Side-chain swaps in a nanobody against a heavy-metal-associated domain

The target is a heavy-metal-associated domain-containing protein from Thermotogota.

Target sequence: MADQSEVKVPDMSCNHCVKRISNALKEGGIETFHIDLEKKEVRVNTTQLREVLHILEKIDYPGSVSK

Starting nanobody, numbered sequentially along the chain: EVQLVESGGGVVQPGGSLRLSCVASRIPSEDYFIAWYRQTPGNQRDWLATINPEGRTDYADSVKGRFTVSRDNAKNTVYLQMNSLRPEDTALYYCRDVLYGYWGQGTLVTVSS

Folding the sequences together gives this model.
Amino acid sequence: MADQSEVKVPDMSCNHCVKRISNALKEGGIETFHIDLEKKEVRVNTTQLREVLHILEKIDYPGSVSK
Amino acid sequence: EVQLVESGGGVVQPGGSLRLSCVASRIPSEDYFIAWYRQTPGNQRDWLATINPEGRTDYADSVKGRFTVSRDNAKNTVYLQMNSLRPEDTALYYCRDVLYGYWGQGTLVTVSS
């Protein structure tokens, strides 16, 4: 079964934010992801979690996993 | 719970240097994934640098060559060495745990003659 992680992105507030995040993930080689603007979350494969978190930092949309 | 405390801020002249410290508690050293940010009043926080659990570092273009992140696991501390400081580096500096998203309270750096 494919493991997925939910990344909370509190600063994702509009469709422009979604587009920016989506483009950055694609440019960083993250091809499988889902962005939920209402929940302010990005769902990604767990094997790519650390790279996703780093990409999000660099574009000033810092994300984190729930604990 | 994770706790991050920044220190080392102060007033320094342009061209000067400062070293900030981020003391992390209750994070195992193999999980240290720490980023530095800064914020000026009325603006969003700006990412500056990250050190990952393996010790690899990455820097924003605006600080590359002037700022260096390092780590001392024996002291549970991540450092930000800031050289060739400019007035535009004046800000509140934060460290952040990248994995779980905890922020420190910040330390103020003022670069002024």

All structures and outcomes here come from computation, not from measurement.

1. The first design makes the swap D58Y in the binder's CDR2, where D58 lies against target H54, hydrogen-bonds to it and forms a salt bridge with target K58. The result is a large predicted loss, so the starting nanobody remains the running best. The model cannot place the variant reliably, probably because tyrosine removes the charge and adds a bulky ring.

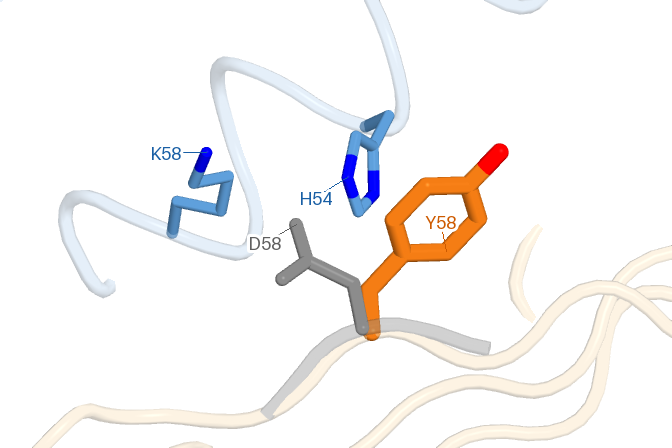
D58Y laid onto the earlier pose, with the old side chain gray, the new one orange and target H54 and K58 blue. Only one of the repeated predictions is pictured each time, with dashes for its possible hydrogen bonds; some don't hold up in repeat predictions, and the text doesn't count them.

2. Y32F alters a CDR1 residue with no stable target contact. The design ranks about the same and is not kept. F32 also stays off the target, so the hydroxyl seems dispensable. Elsewhere, binder Y100 loses touch with target K67.

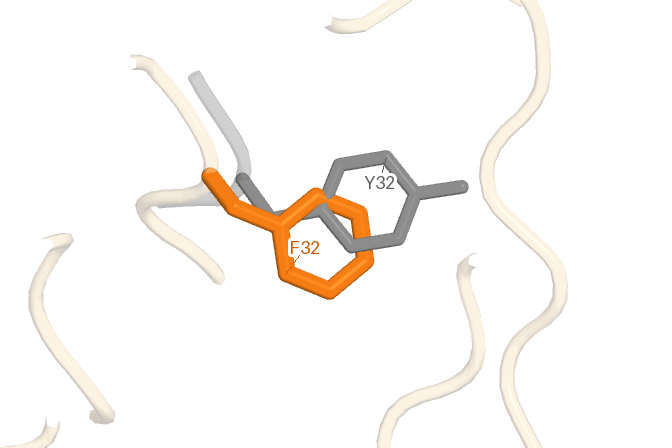
Y32F, with no target residue near enough to draw.

3. L99I is in CDR3, where L99 meets target V65 through both side-chain packing and a backbone-to-backbone hydrogen bond. The calculation is indifferent, and leucine stays. I99 keeps the hydrogen bond but not the packing, suggesting that the backbone pairing matters more. Binder F33 now touches target H54, while binder D58 shifts its packing from H54 to target K58.

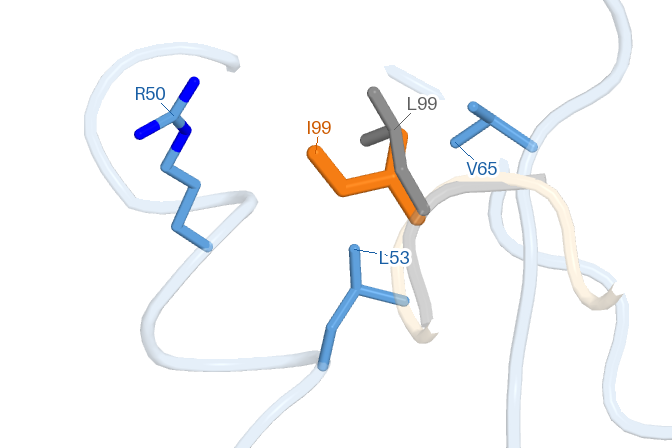
L99I with target R50, L53 and V65.

4. P53A replaces a CDR2 proline that rests against target R50. The ranking hardly moves, and the swap is set aside. A53 has no lasting contact, so the proline's contact probably contributes little.

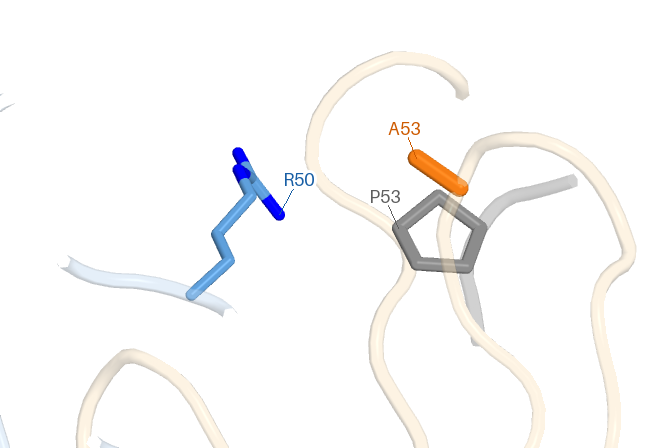
P53A with target R50.

5. A35N changes a CDR1 alanine that just grazes target E57. By the model, this design is far less likely to bind. No dependable complex emerges; there may be too little room here for a larger, polar side chain.

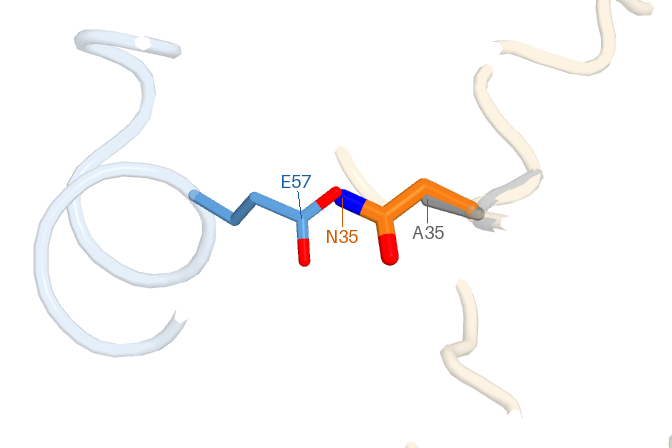
A35N laid onto the earlier pose, with target E57.

6. L99A shortens the CDR3 leucine that lies against target V65 and pairs with its backbone. The design ranks worse. The hydrogen bond survives, but neither A99 nor binder Y100 now packs against V65. New contacts from binder F33 and R56 to target H54, and from binder D58 to target K58, do not compensate. Since isoleucine is tolerated, some bulk at position 99 may help seat the loop.

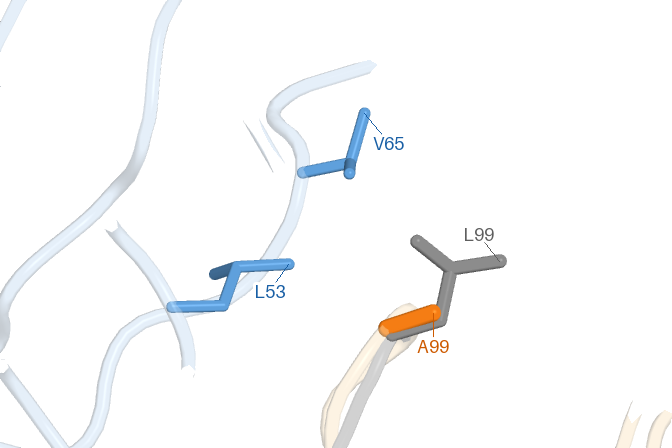
L99A with target L53 and V65.

7. P28A removes a CDR1 proline that has no regular contact with the target. This is a predicted gain, and the design becomes the running best. A28 does not engage the target either, so the contacts leave the gain unexplained. Releasing proline's backbone constraint may let the loop settle differently.

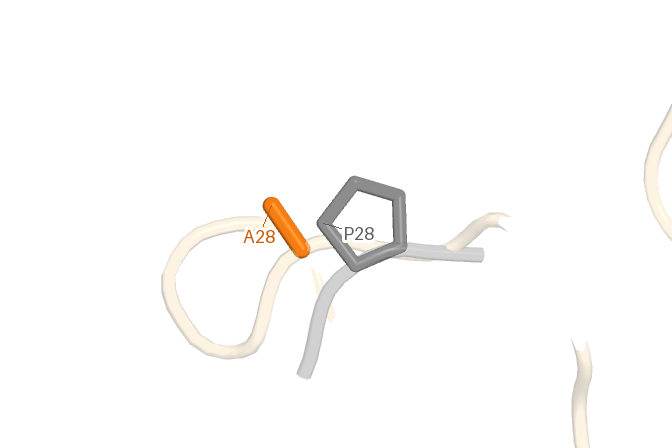
P28A, with no target residue near enough to draw.

8. Y102R, made with P28A in place, changes a CDR3 tyrosine that lacks a stable target partner. The calculation disfavors it. R102 forms no lasting contact, so the cause is uncertain, but its positive charge may be unwelcome near target K67.

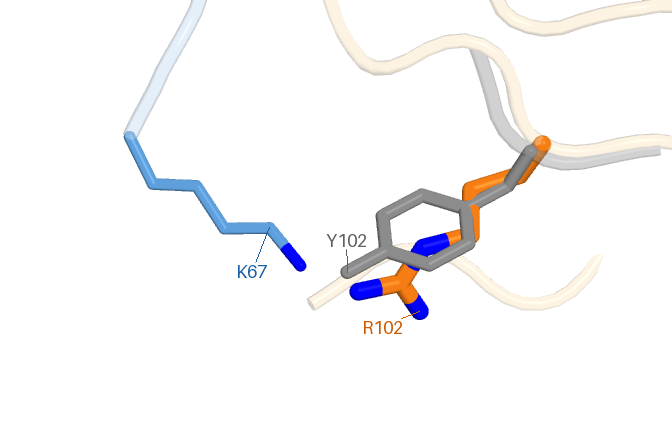
Y102R with target K67.

9. D58A removes the CDR2 carboxylate that bonds with target H54 and K58. The design ranks far below the running best, and its placement on the target is unreliable. Alanine is small, so crowding cannot be the whole explanation at this position; the lost polar bonds are a likelier cause.

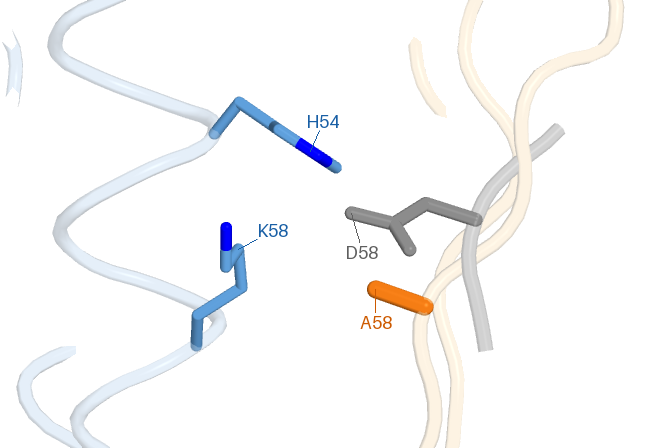
D58A with target H54 and K58.

10. D58N puts a neutral amide in place of the same acid, the partner of target H54 and K58. The predicted loss is large, with no trustworthy binding geometry. Asparagine has nearly the shape of aspartate and can still hydrogen-bond, which points to the negative charge as the important property.

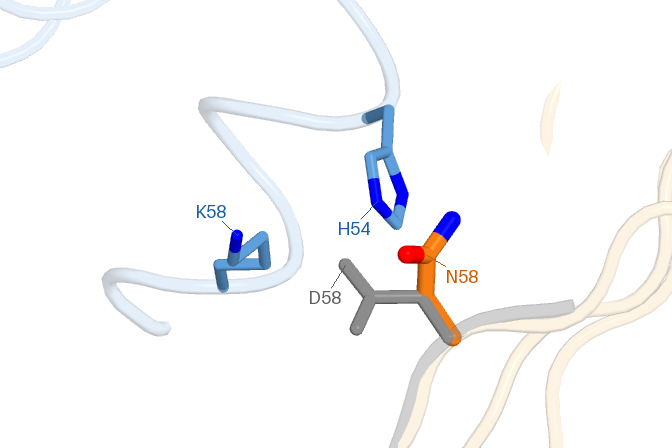
D58N laid onto the earlier pose, with target H54 and K58.

11. D58L offers target H54 and K58 a branched hydrocarbon instead of the aspartate. It is strongly disfavored by the calculation, which finds no convincing complex. Nonpolar packing apparently cannot replace the hydrogen bond and salt bridge.

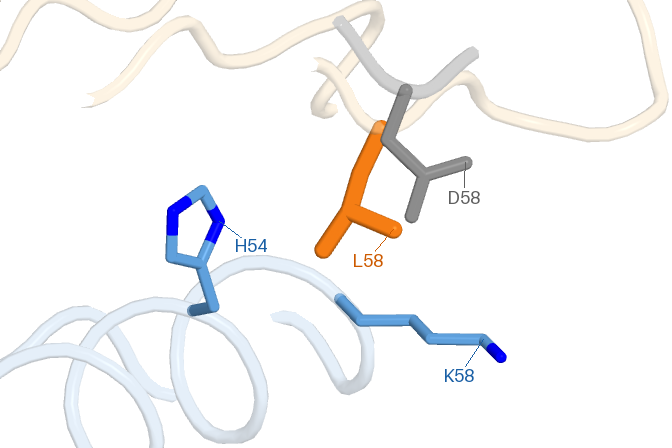
D58L with target H54 and K58.

12. Y100Q replaces a CDR3 ring that, in the running best, lies along target V65, S66 and K67. The model rates the design less likely to bind. Q100 only brushes target S64. A broad aromatic face probably covers this end of the target chain better than a slender, flexible amide.

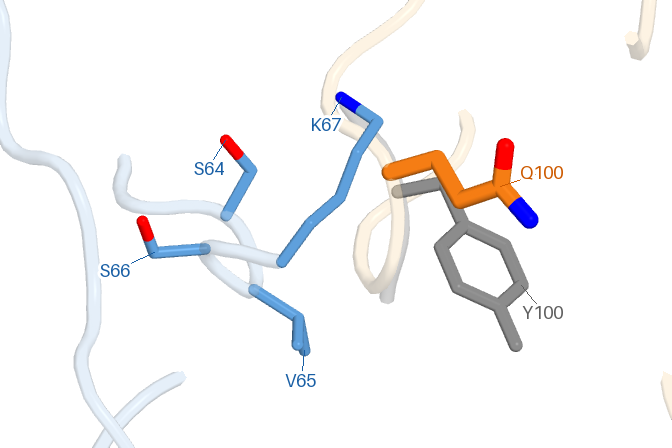
Y100Q with target S64, V65, S66 and K67.

13. R56I changes a CDR2 arginine with no persistent target contact. The design ranks better, making P28A+R56I the running best. I56 has no steady partner either, but binder W47 gains packing with target H54 and binder T50 with target E57, while binder R96 loses a salt bridge to E57. The benefit may be indirect, through a closer fit against the target helix.

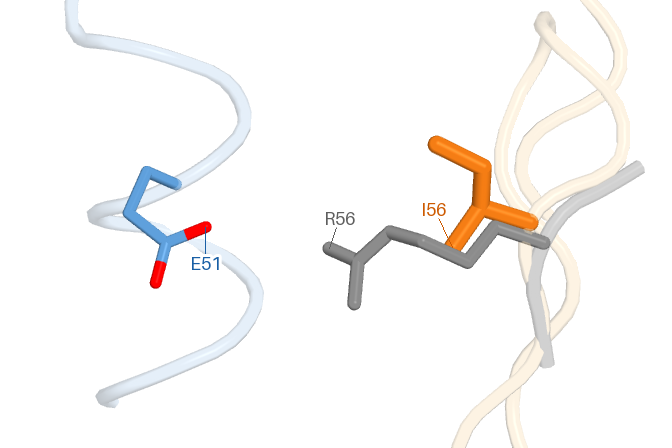
R56I with target E51.

14. F33L alters the CDR1 phenylalanine that sits against R50 and L53 of that helix. A large predicted loss follows. L33 still reaches R50 but not L53, and binder T50 loses its packing with target E57, although binder L99 picks up target L49. The ring's reach and flat shape seem to matter, beyond its being hydrophobic.

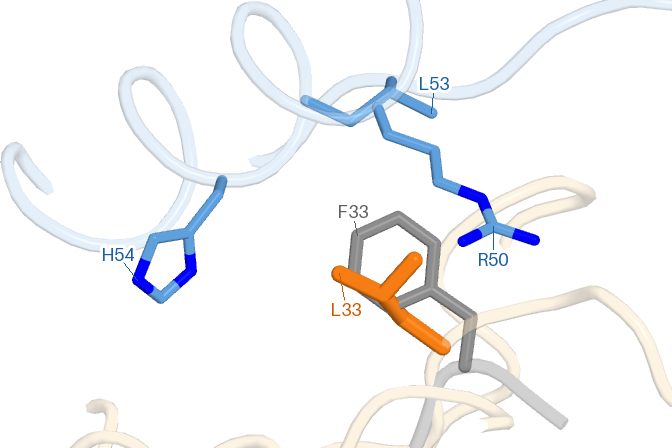
F33L with target R50, L53 and H54.

15. Y102T puts a small polar residue at the CDR3 position where tyrosine has no firm contact. The prediction is essentially unchanged, and the running best stands. T102 also stays clear of the target. The ring therefore looks unnecessary, and the loss with Y102R probably comes from arginine itself.

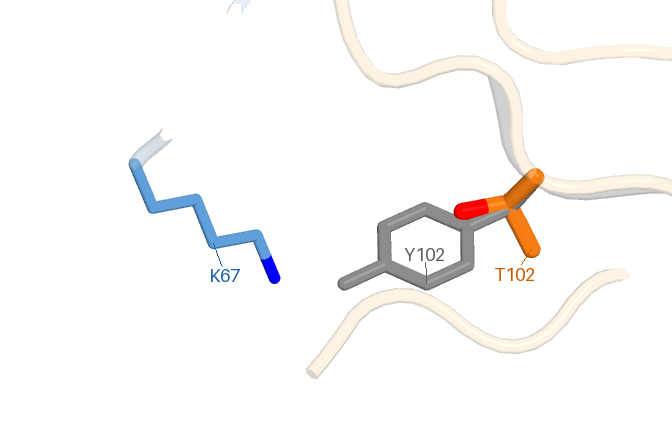
Y102T with target K67.

16. D58G strips away the CDR2 side chain that engages target H54 and K58. The design ranks far worse, and the model settles on no reliable arrangement. Large, small, polar and nonpolar replacements all fare alike here, consistent with a need for the carboxylate that each lacks.

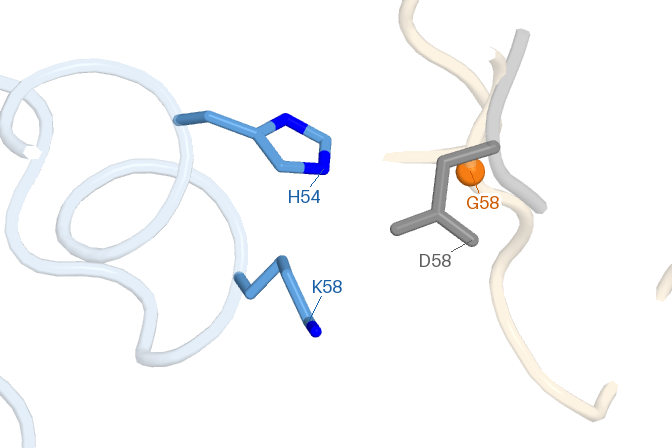
D58G with target H54 and K58.

17. G101Y adds a ring to a CDR3 glycine in only glancing contact with target S64. By the model, binding becomes far less likely. Without a credible complex the reason is tentative: tyrosine may crowd the interface, or the loop may need a backbone shape that glycine adopts more easily.

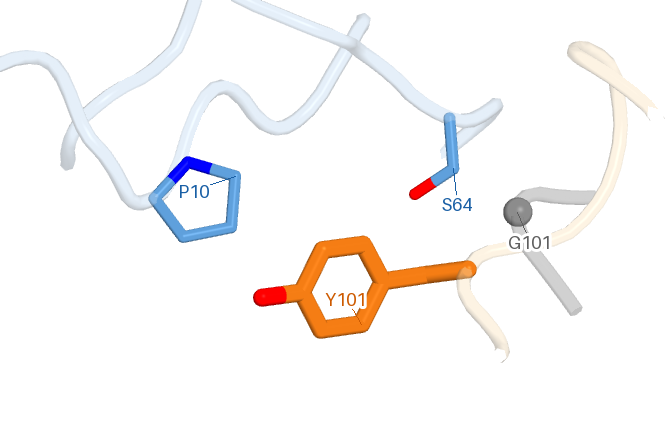
G101Y with target P10 and S64.

18. L99T places a small branched residue where the CDR3 leucine touches target V65 and bonds to its backbone. The design ranks level with the running best and is not adopted. T99 retains only the backbone bond, and binder T50 loses its packing with target E57. Threonine and isoleucine both pass where alanine does not, so modest branched bulk may be enough.

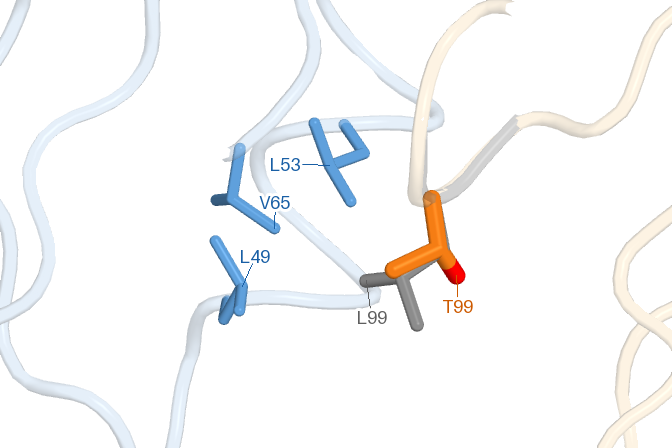
L99T with target L49, L53 and V65.

19. P53A, now on the P28A+R56I background, again removes the CDR2 proline that leans on target R50. There is no appreciable predicted change, and proline stays. A53 makes no stable contact, reinforcing the inference that this contact is optional.

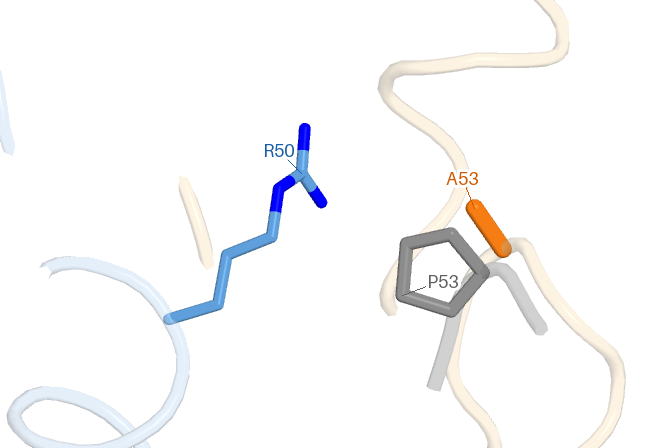
P53A with target R50.

The best design overall is P28A+R56I, a large predicted gain over the start, with an interface modelled at moderate confidence.

Final sequence: EVQLVESGGGVVQPGGSLRLSCVASRIASEDYFIAWYRQTPGNQRDWLATINPEGITDYADSVKGRFTVSRDNAKNTVYLQMNSLRPEDTALYYCRDVLYGYWGQGTLVTVSS

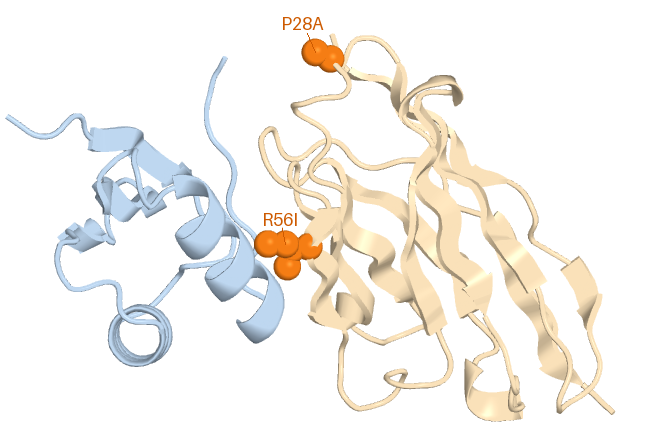
The whole final complex, with the target pale blue, the binder pale orange and the P28A and R56I side chains as orange spheres.

The predictions favor a binder that engages both the target's helix, from R50 to K58, and the end of its chain, from G63 to K67. At the helix, they favor aspartate at binder position 58, facing target H54 and K58, and an aromatic ring at binder position 33, spanning target R50 and L53. Binder W47, T50 and V98 also meet this helix around E57, though no swap tests them.

At the chain's end, binder position 99 pairs with the backbone of target V65 and accepts leucine, isoleucine or threonine. Tyrosine is favored over glutamine at binder position 100, where it covers target V65 to K67. Binder R96, also untested, hydrogen-bonds to the backbone of target G63.

Outside the direct contacts, the calculation prefers alanine at binder position 28 and isoleucine at 56. It disfavors neutral replacements for binder D58, loss of the ring at 33 or 100, alanine at 99 and arginine at 102. Binder A35 and G101 appear best left small, although each is tested with only one larger residue.